# Nanobody mutations against a response regulatory domain-containing protein

Target, a response regulatory domain-containing protein: MPNKSLRILIADSDNDQALKIERALNQAGYFRVAPLRGNDALKGLRDAKAGVFDLLLISQKMAGGAGVDPAHYHRENAQFCHIRIYQDADALIAHLVAIMKNIDPPERI

Starting nanobody, numbered sequentially along the chain: QLQLVESGGGLVQAGGSMRLSCAASRNDKIEIWGWHRQAPGKQRELVAKIFERRTFYADSVKGRFTISRDNTKNTVYLQMNSLKVEDTAVYYCAADQFSTQDTYWGQGTQVTVSS

Computed backbone of the complex, before any changes:
């Protein structure tokens, strides 16, 4: 079973930030990665089954700003197994290997 | 059930070219196509991806390989030019339907590059 089959969504109103993150994930071997084109696309996923998406990477701005409570946000968005809220794509990318090792640990024999 | 049928593999000399094809059995909407490869004793690696009009290539194949799609035939292609011995692997196509939450894999096709 390939450990690179995670379904990953990127929600960022800044298209350049979203594409930068997508490229970094592709470089790490994750191909099931899609940037969302704004809040309407994200809202359209609220009716999806719980846990149907493995990871949401969402900008703090789109998640509700600096005061957003990550635990509360996740409870409201159960269709995602994991959620990571970020301020800056470059900072997220610098930690991306560690994030993905936690979510998608290497298969053990 | 969606099936992927790969074709076009085989033996080629280094420096040569080869095109792989992967056709889906149904007219389902496929958002992401990918080509992966697995060399003996190595893990499967992503080689190329196409999503809408965007493409991604692994550094080892960039400039030599081209992924393209024909939506009218539900088919993805991998054009491989300037082939090297290290390109020898089983190549797998993958199709992802985000809207249906399914990913499909082909059976794989052997590509062997001789020096």
């Amino acid at each position: 079973m390939p450990n690179k089959s995670l379904r990953i969504l990127i929600a960022d109103s800044d298209n350049d930030q979203a594409l930068k993150i997508e490229r970094a994930l592709n470089q790490a071997g994750y191909f099931r990665v899609a940037p969302l084109r704004g809040n309407d696309a994200l809202k359209g996923l609220r009716d999806a089954k719980a846990g149907v998406f493995d990871l949401l990477l969402i900008s703090q701005k789109m998640a509700g700003g600096a005061g957003v409570d990550p635990a509360h946000y996740h409870r409201e968005n159960a269709q995602f197994c994991h959620i990571r809220i970020y301020q800056d794509a470059d900072a997220l990318i610098a930690h991306l290997v560690a994030i993905m090792k936690n979510i998608d640990p290497p298969e053990r024999i | 059930q969606l099936q992927l049928v790969e074709s076009g593999g085989g033996l080629v000399q280094a420096g040569g070219s080869m095109r792989l094809s992967c056709a889906a059995s149904r007219n389902d909407k496929i958002e992401i196509w990918g080509w992966h490869r697995q060399a003996p004793g190595k893990q499967r690696e992503l080689v190329a991806k196409i999503f809408e009009r965007r493409t991604f290539y692994a550094d080892s194949v960039k400039g030599r390989f081209t992924i393209s799609r024909d939506n009218t035939k539900n088919t993805v292609y991998l054009q491989m030019n300037s082939l090297k011995v290290e390109d020898t692997a089983v190549y797998y196509c993958a199709a992802d339907q985000f809207s249906t939450q399914d990913t499909y894999w082909g059976q794989g096709t052997q590509v062997t590059v001789s020096s």

All structures and binding outcomes here were computed predictions, and none was measured.

## Lys49 to Met, Glu52 to Gln, Asp96 to Trp

The predicted binding outlook for this variant was strongly negative. In the starting binder, Lys49 formed a salt bridge with target Glu22, Glu52 with target Arg37, and Asp96 with target Arg7 and Arg32. Without those charges the binder could not be placed reliably, suggesting that charge pairing helped anchor it.

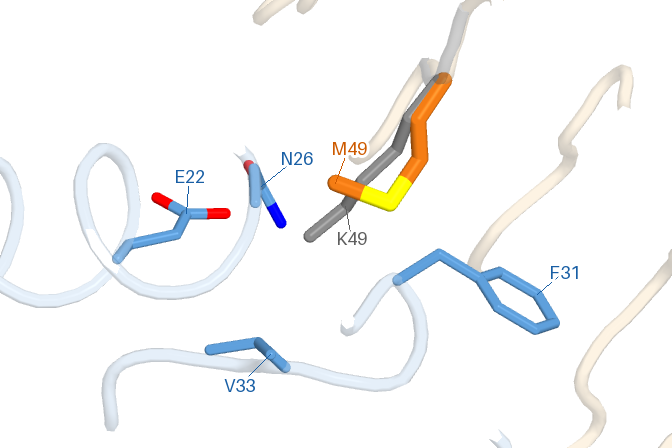
Lys49 to Met, overlaid on the earlier pose near target Glu22 and Phe31, with the old side chain gray, the new orange and target residues blue. Dashes in these pictures mark polar contacts in a single prediction; the text counts only contacts that most of the models share.

## Phe98 to Ile, Thr103 to Asp

Once these CDR3 mutations were introduced, predicted binding tightened, and both were kept. Phe98 had lain against target Arg7, Leu9 and Arg32 through Ala34, whereas Ile98 touched only Ala34. Asp103 stayed against target Arg32 but hydrogen-bonded to Ser5 instead. Its charge may have suited this basic patch, though neither mutation was tested alone.

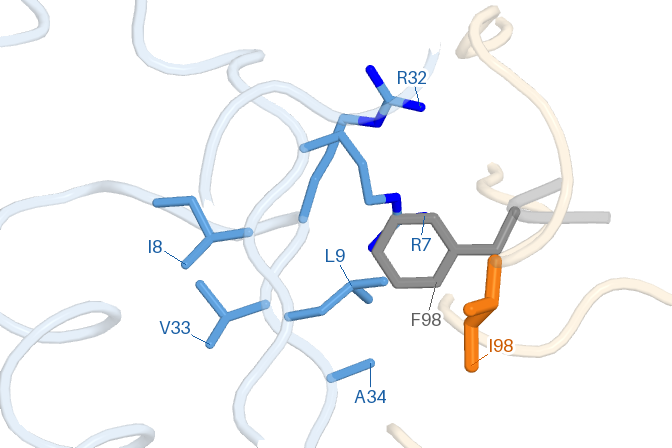
Phe98 to Ile beside target Arg7, Leu9, Arg32 and Ala34.

## Ile98 to Trp, Gln101 to Asp, Asp102 to Tyr

These mutations were expected to weaken the complex and were dropped. Trp98 reached target Arg7 and Leu9, and Asp101 paired with Arg7. However, binder positions 101 and 102 lost their backbone hydrogen bonds to target Arg32, which may have outweighed the gains.

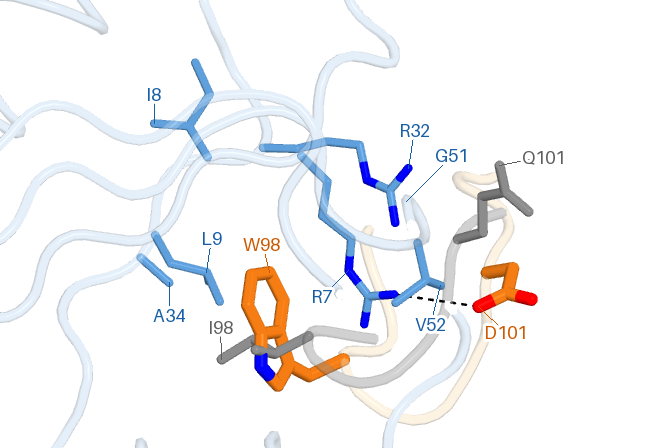
Ile98 to Trp and Gln101 to Asp near target Arg7, Leu9 and Arg32.

## Asp96 to Gly

Asp96 to Gly was predicted to be unfavorable for binding and was not kept. Glycine only grazed target Phe31 and Arg32, and the salt bridges from this CDR3 position to Arg7 and Arg32 disappeared. New contacts from neighboring binder residues apparently could not replace the carboxylate.

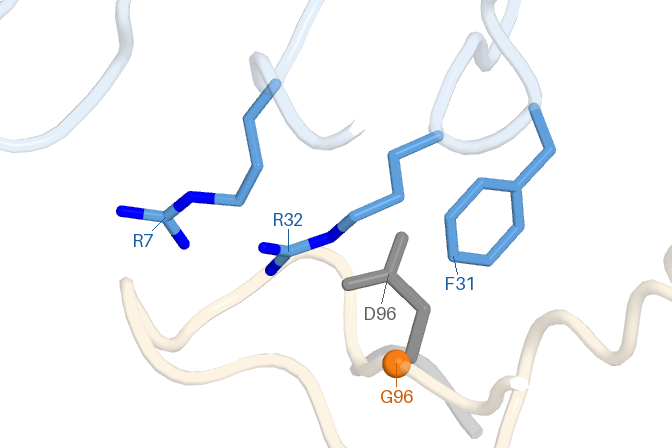
Asp96 to Gly beside target Arg7, Phe31 and Arg32.

## Asp28 to Val, Glu52 to Asp, Ser99 to Thr

The computed outlook was positive, and this variant became the best design so far. In CDR2, Glu52 had by then only brushed target Arg37, while the shorter Asp52 formed a salt bridge with it. Val28 made no lasting contact, and Thr99 skimmed target Arg7 and Phe53. The bridge was a plausible cause, but was not isolated.

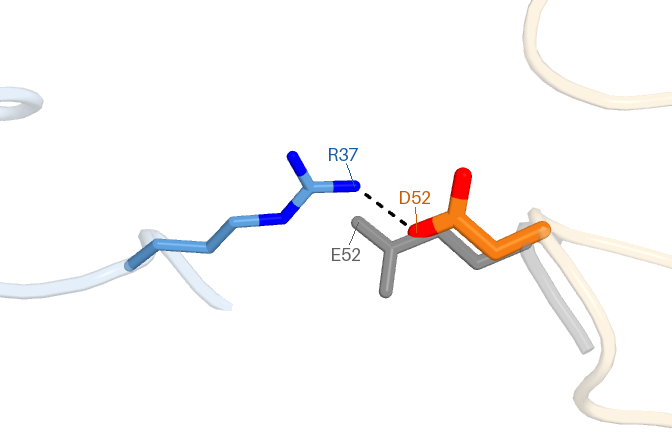
Glu52 to Asp beside target Arg37.

## Thr100 to Asp, Asp103 to Thr

With these mutations, the nanobody became a weaker predicted binder, and neither was retained. Thr103 hydrogen-bonded to target Arg32 in place of Ser5. The backbone bond from binder position 100 moved from target Arg7 to Arg32, while binder Asp102 lost its own bond to Arg32. Net charge was unchanged, so the placement of the acid may have mattered.

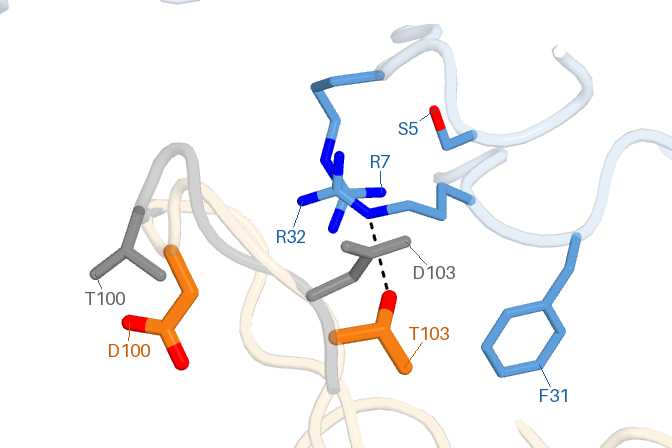
Asp103 to Thr and Thr100 to Asp near target Ser5, Arg7 and Arg32.

## Asp96 to Tyr

Asp96 to Tyr was expected to weaken the complex greatly and was discarded. The ring rested against target Arg7, Phe31 and Arg32 but could not form salt bridges. Binder Ile98, Thr100 and Asp102 also lost backbone hydrogen bonds to those arginines, suggesting that the added bulk disturbed the surrounding loop.

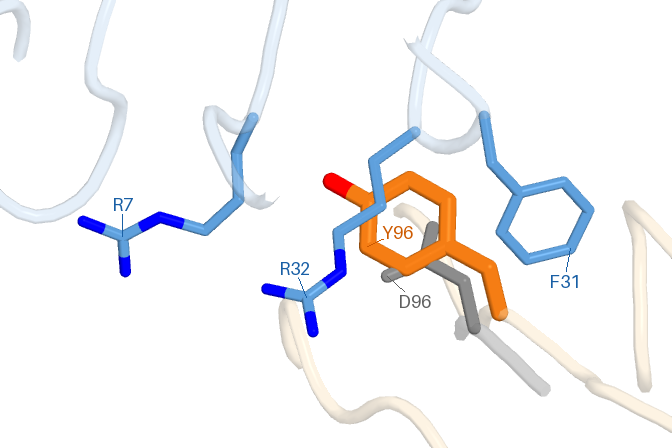
Asp96 to Tyr beside target Arg7, Phe31 and Arg32.

## Ile32 to Trp, Asp96 to Tyr

This pair was modelled as highly unfavorable and was set aside. Ile32, in CDR1, had touched target Phe31, next to the arginines held by binder Asp96. The variant had no dependable pose, so its contacts were unknown, but tryptophan did not rescue the tyrosine mutation.

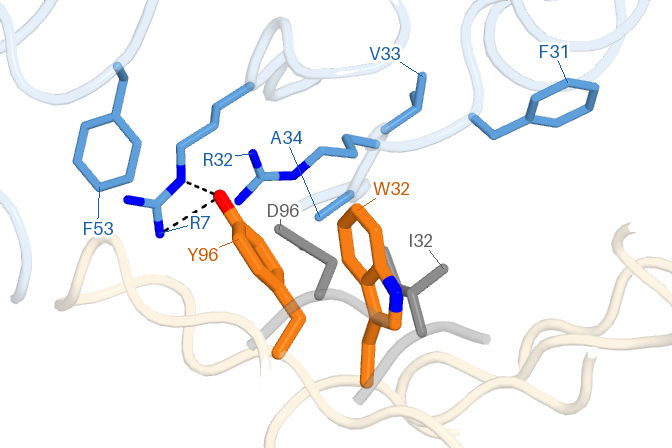
Asp96 to Tyr and Ile32 to Trp near target Arg7, Phe31 and Arg32.

## Gly34 to Asn, Asp96 to Glu

The predicted outlook was strongly negative, and the variant was dropped. No reliable binding geometry emerged, although glutamate preserved the charge that had paired with target Arg7 and Arg32. Its extra length may have fitted poorly, or Asn34 may have crowded target Phe31, which glycine had lightly touched.

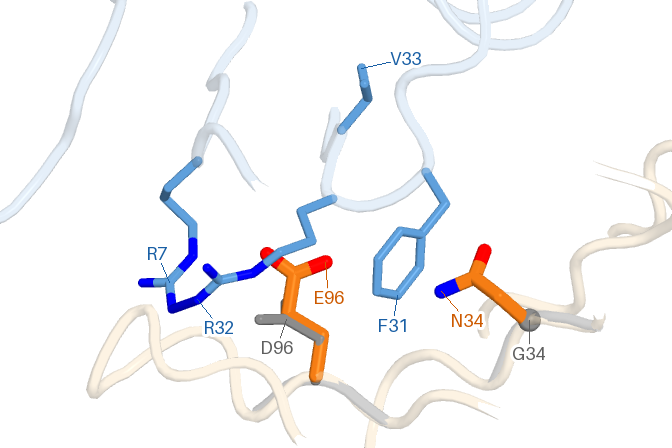
Asp96 to Glu and Gly34 to Asn, overlaid on the earlier pose near target Arg7, Phe31 and Arg32.

## Ile32 to Val, Thr100 to Arg, Asp103 to Met

Once these mutations were made, predicted binding stayed about the same, and they were not adopted. Val32 kept the contact with target Phe31, and Arg100 added a backbone hydrogen bond to target Arg32. Met103 gave up target Ser5 and lay against Phe31 and Arg32. Gains and losses may have cancelled, and Asp103 appeared replaceable in this combination.

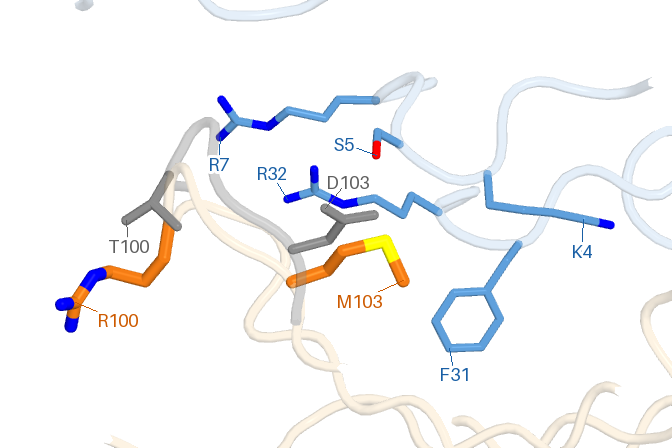
Asp103 to Met and Thr100 to Arg near target Ser5, Arg7, Phe31 and Arg32.

## Asp52 to Tyr, Arg54 to Asn

These CDR2 mutations were expected to weaken the complex severely and were not kept. Tyr52 lost the salt bridge to target Arg37, and Asn54 lacked the long side chain that had reached target Leu19. The binder shifted, with its Ile32 and Leu46 leaving target Phe31, so this loop may have helped set its orientation.

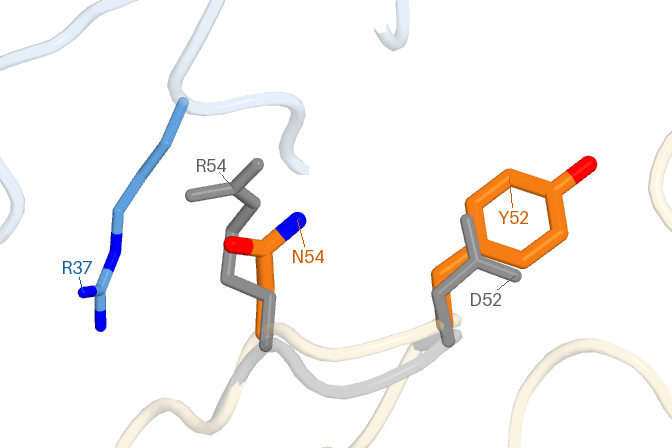
Arg54 to Asn and Asp52 to Tyr near target Arg37, with the earlier binder overlaid on the new pose.

## Asp96 to Gly, Ile98 to Pro, Asp102 to Asn

This combination was computed to be very unfavorable and was discarded. Gly96 again lost the salt bridges to target Arg7 and Arg32. Pro98, which has no backbone NH, still touched target Ala34 but lost the hydrogen bond to Arg7, and Asn102 lost the backbone bond to target Arg32. Together these losses probably loosened CDR3.

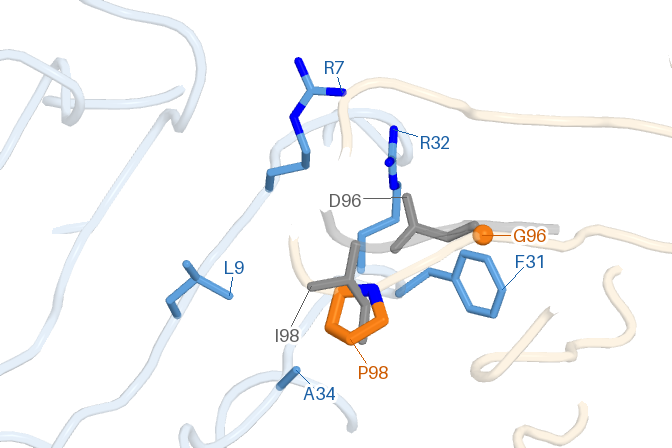
Ile98 to Pro and Asp96 to Gly near target Arg7, Arg32 and Ala34.

## Lys49 to Arg, Arg54 to Ile

The modelled outlook was sharply negative, leaving the best design so far unchanged. Lys49 had paired with target Glu22 and hydrogen-bonded to the backbone of Phe31 and Val33, while Arg54 touched target Leu19. The variant could not be positioned with confidence. Arginine's broader head may not have fitted the lysine site, though Ile54 could also have been responsible.

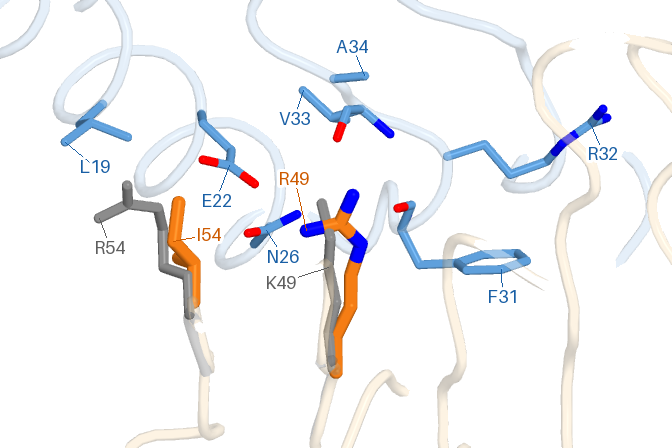
Lys49 to Arg and Arg54 to Ile, overlaid on the earlier pose near target Leu19, Glu22 and Phe31.

## Phe51 to Arg

Once Phe51 to Arg was introduced, the nanobody became a tighter predicted binder, and the mutation was carried forward. Arg51 preserved phenylalanine's packing against target Ala34 and Pro35 and added a salt bridge to Glu22. Its long side chain likely suited a spot where nonpolar surface bordered an acid.

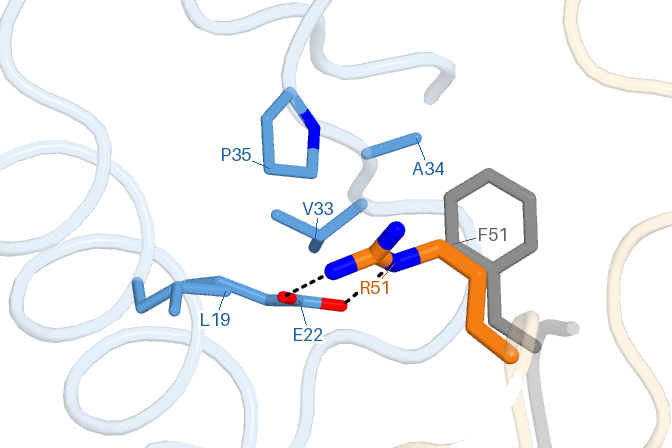
Phe51 to Arg beside target Glu22, Ala34 and Pro35.

## Arg51 to Lys, Arg54 to Gln, Thr99 to Val

These mutations were expected to leave the complex much weaker and were dropped. Arg51 had engaged target Glu22, Ala34 and Pro35, with Arg54 on target Leu19 and Thr99 on target Leu45. No trustworthy pose remained to explain the loss, although reduced positive charge near target Glu22 may have contributed.

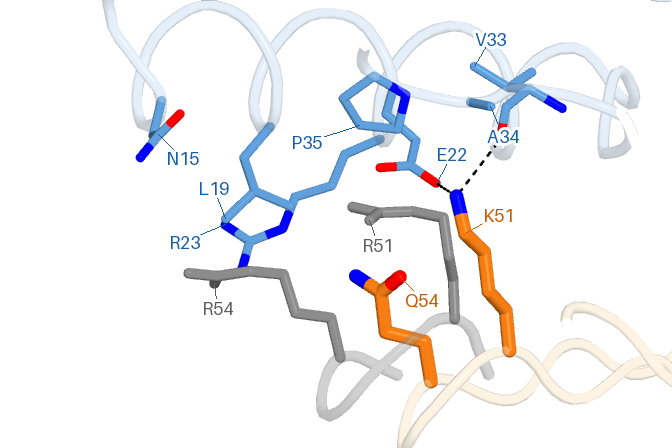
Arg51 to Lys and Arg54 to Gln near target Leu19, Glu22 and Pro35.

## Ile32 to Phe, Arg51 to Gly, Thr100 to Val

Against the target, this variant was predicted to be strongly unfavorable, and it was not retained. Gly51 lost arginine's salt bridge and packing, and Val100 lost the backbone bond to target Arg32. Phe32 extended onto target Arg32 and Ala34, and binder Arg54 paired with target Glu22, but these gains apparently fell short.

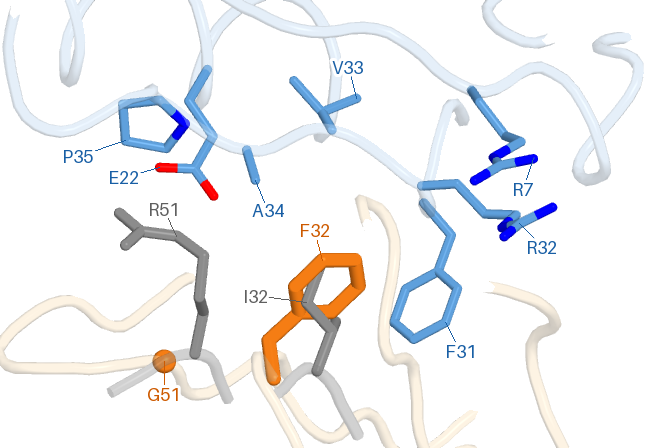
Ile32 to Phe and Arg51 to Gly near target Glu22, Phe31 and Ala34.

## Lys49 to Gln, Arg54 to Val, Phe56 to Ile

The predicted outlook was very poor, and these mutations were discarded. Gln49 still bonded to the backbone of target Phe31 but lost Glu22 and Val33. Val54 scarcely reached target Leu19, and Ile56 exchanged target Gln27 for Phe31. The binder shifted, plausibly because the smaller, uncharged side chains held the target helix less well.

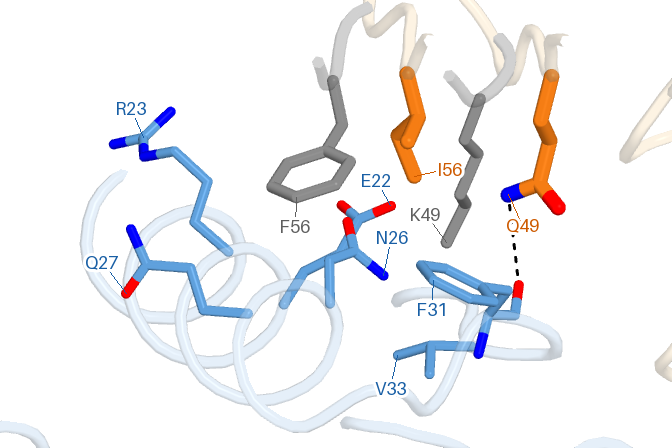
Lys49 to Gln and Phe56 to Ile near target Glu22, Asn26, Gln27 and Phe31.

## The best design and what the predictions favored

The best design overall came from the Phe51 to Arg variant: QLQLVESGGGLVQAGGSMRLSCAASRNVKIEIWGWHRQAPGKQRELVAKIRDRRTFYADSVKGRFTISRDNTKNTVYLQMNSLKVEDTAVYYCAADQITTQDDYWGQGTQVTVSS

It also carried Asp28 to Val, Glu52 to Asp, Phe98 to Ile, Ser99 to Thr and Thr103 to Asp. It was predicted to bind far better than the starting nanobody, with a confidently modelled interface.

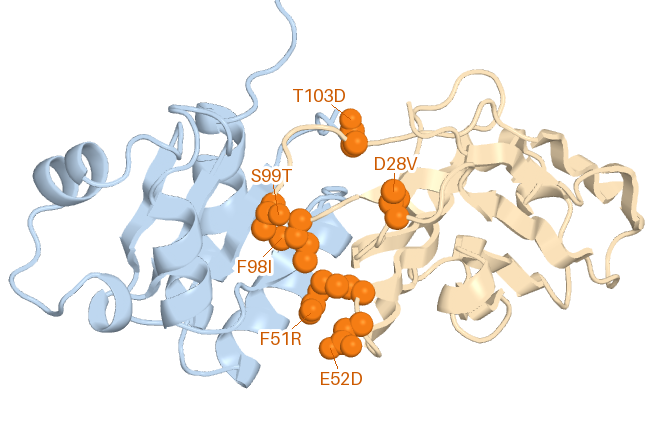
The whole final complex, with the target pale blue, the binder pale orange and side chains that differ from the start as orange spheres.

The predictions most clearly favored aspartate at binder position 96, paired with target Arg7 and Arg32, and arginine at 51, spanning target Glu22, Ala34 and Pro35. They also favored keeping binder Lys49 against target Glu22 and binder Arg54 against target Leu19, although neither was mutated alone. Binder Ile32, His36, Leu46 and Ala94 surrounded target Phe31, while binder Phe56 covered target Asn26 and Gln27.

In CDR3, the predictions favored preserving backbone hydrogen bonds to the target arginines, and an aromatic residue at 98 was unnecessary. Support for aspartate at binder positions 52 and 103 was weaker: the bridge to target Arg37 was absent from the final interface, and Met103 was tolerated in one combination. The changes to avoid, on these predictions, were replacing Asp96, altering Lys49 or Arg54, and trading salt bridges for extra aromatic packing.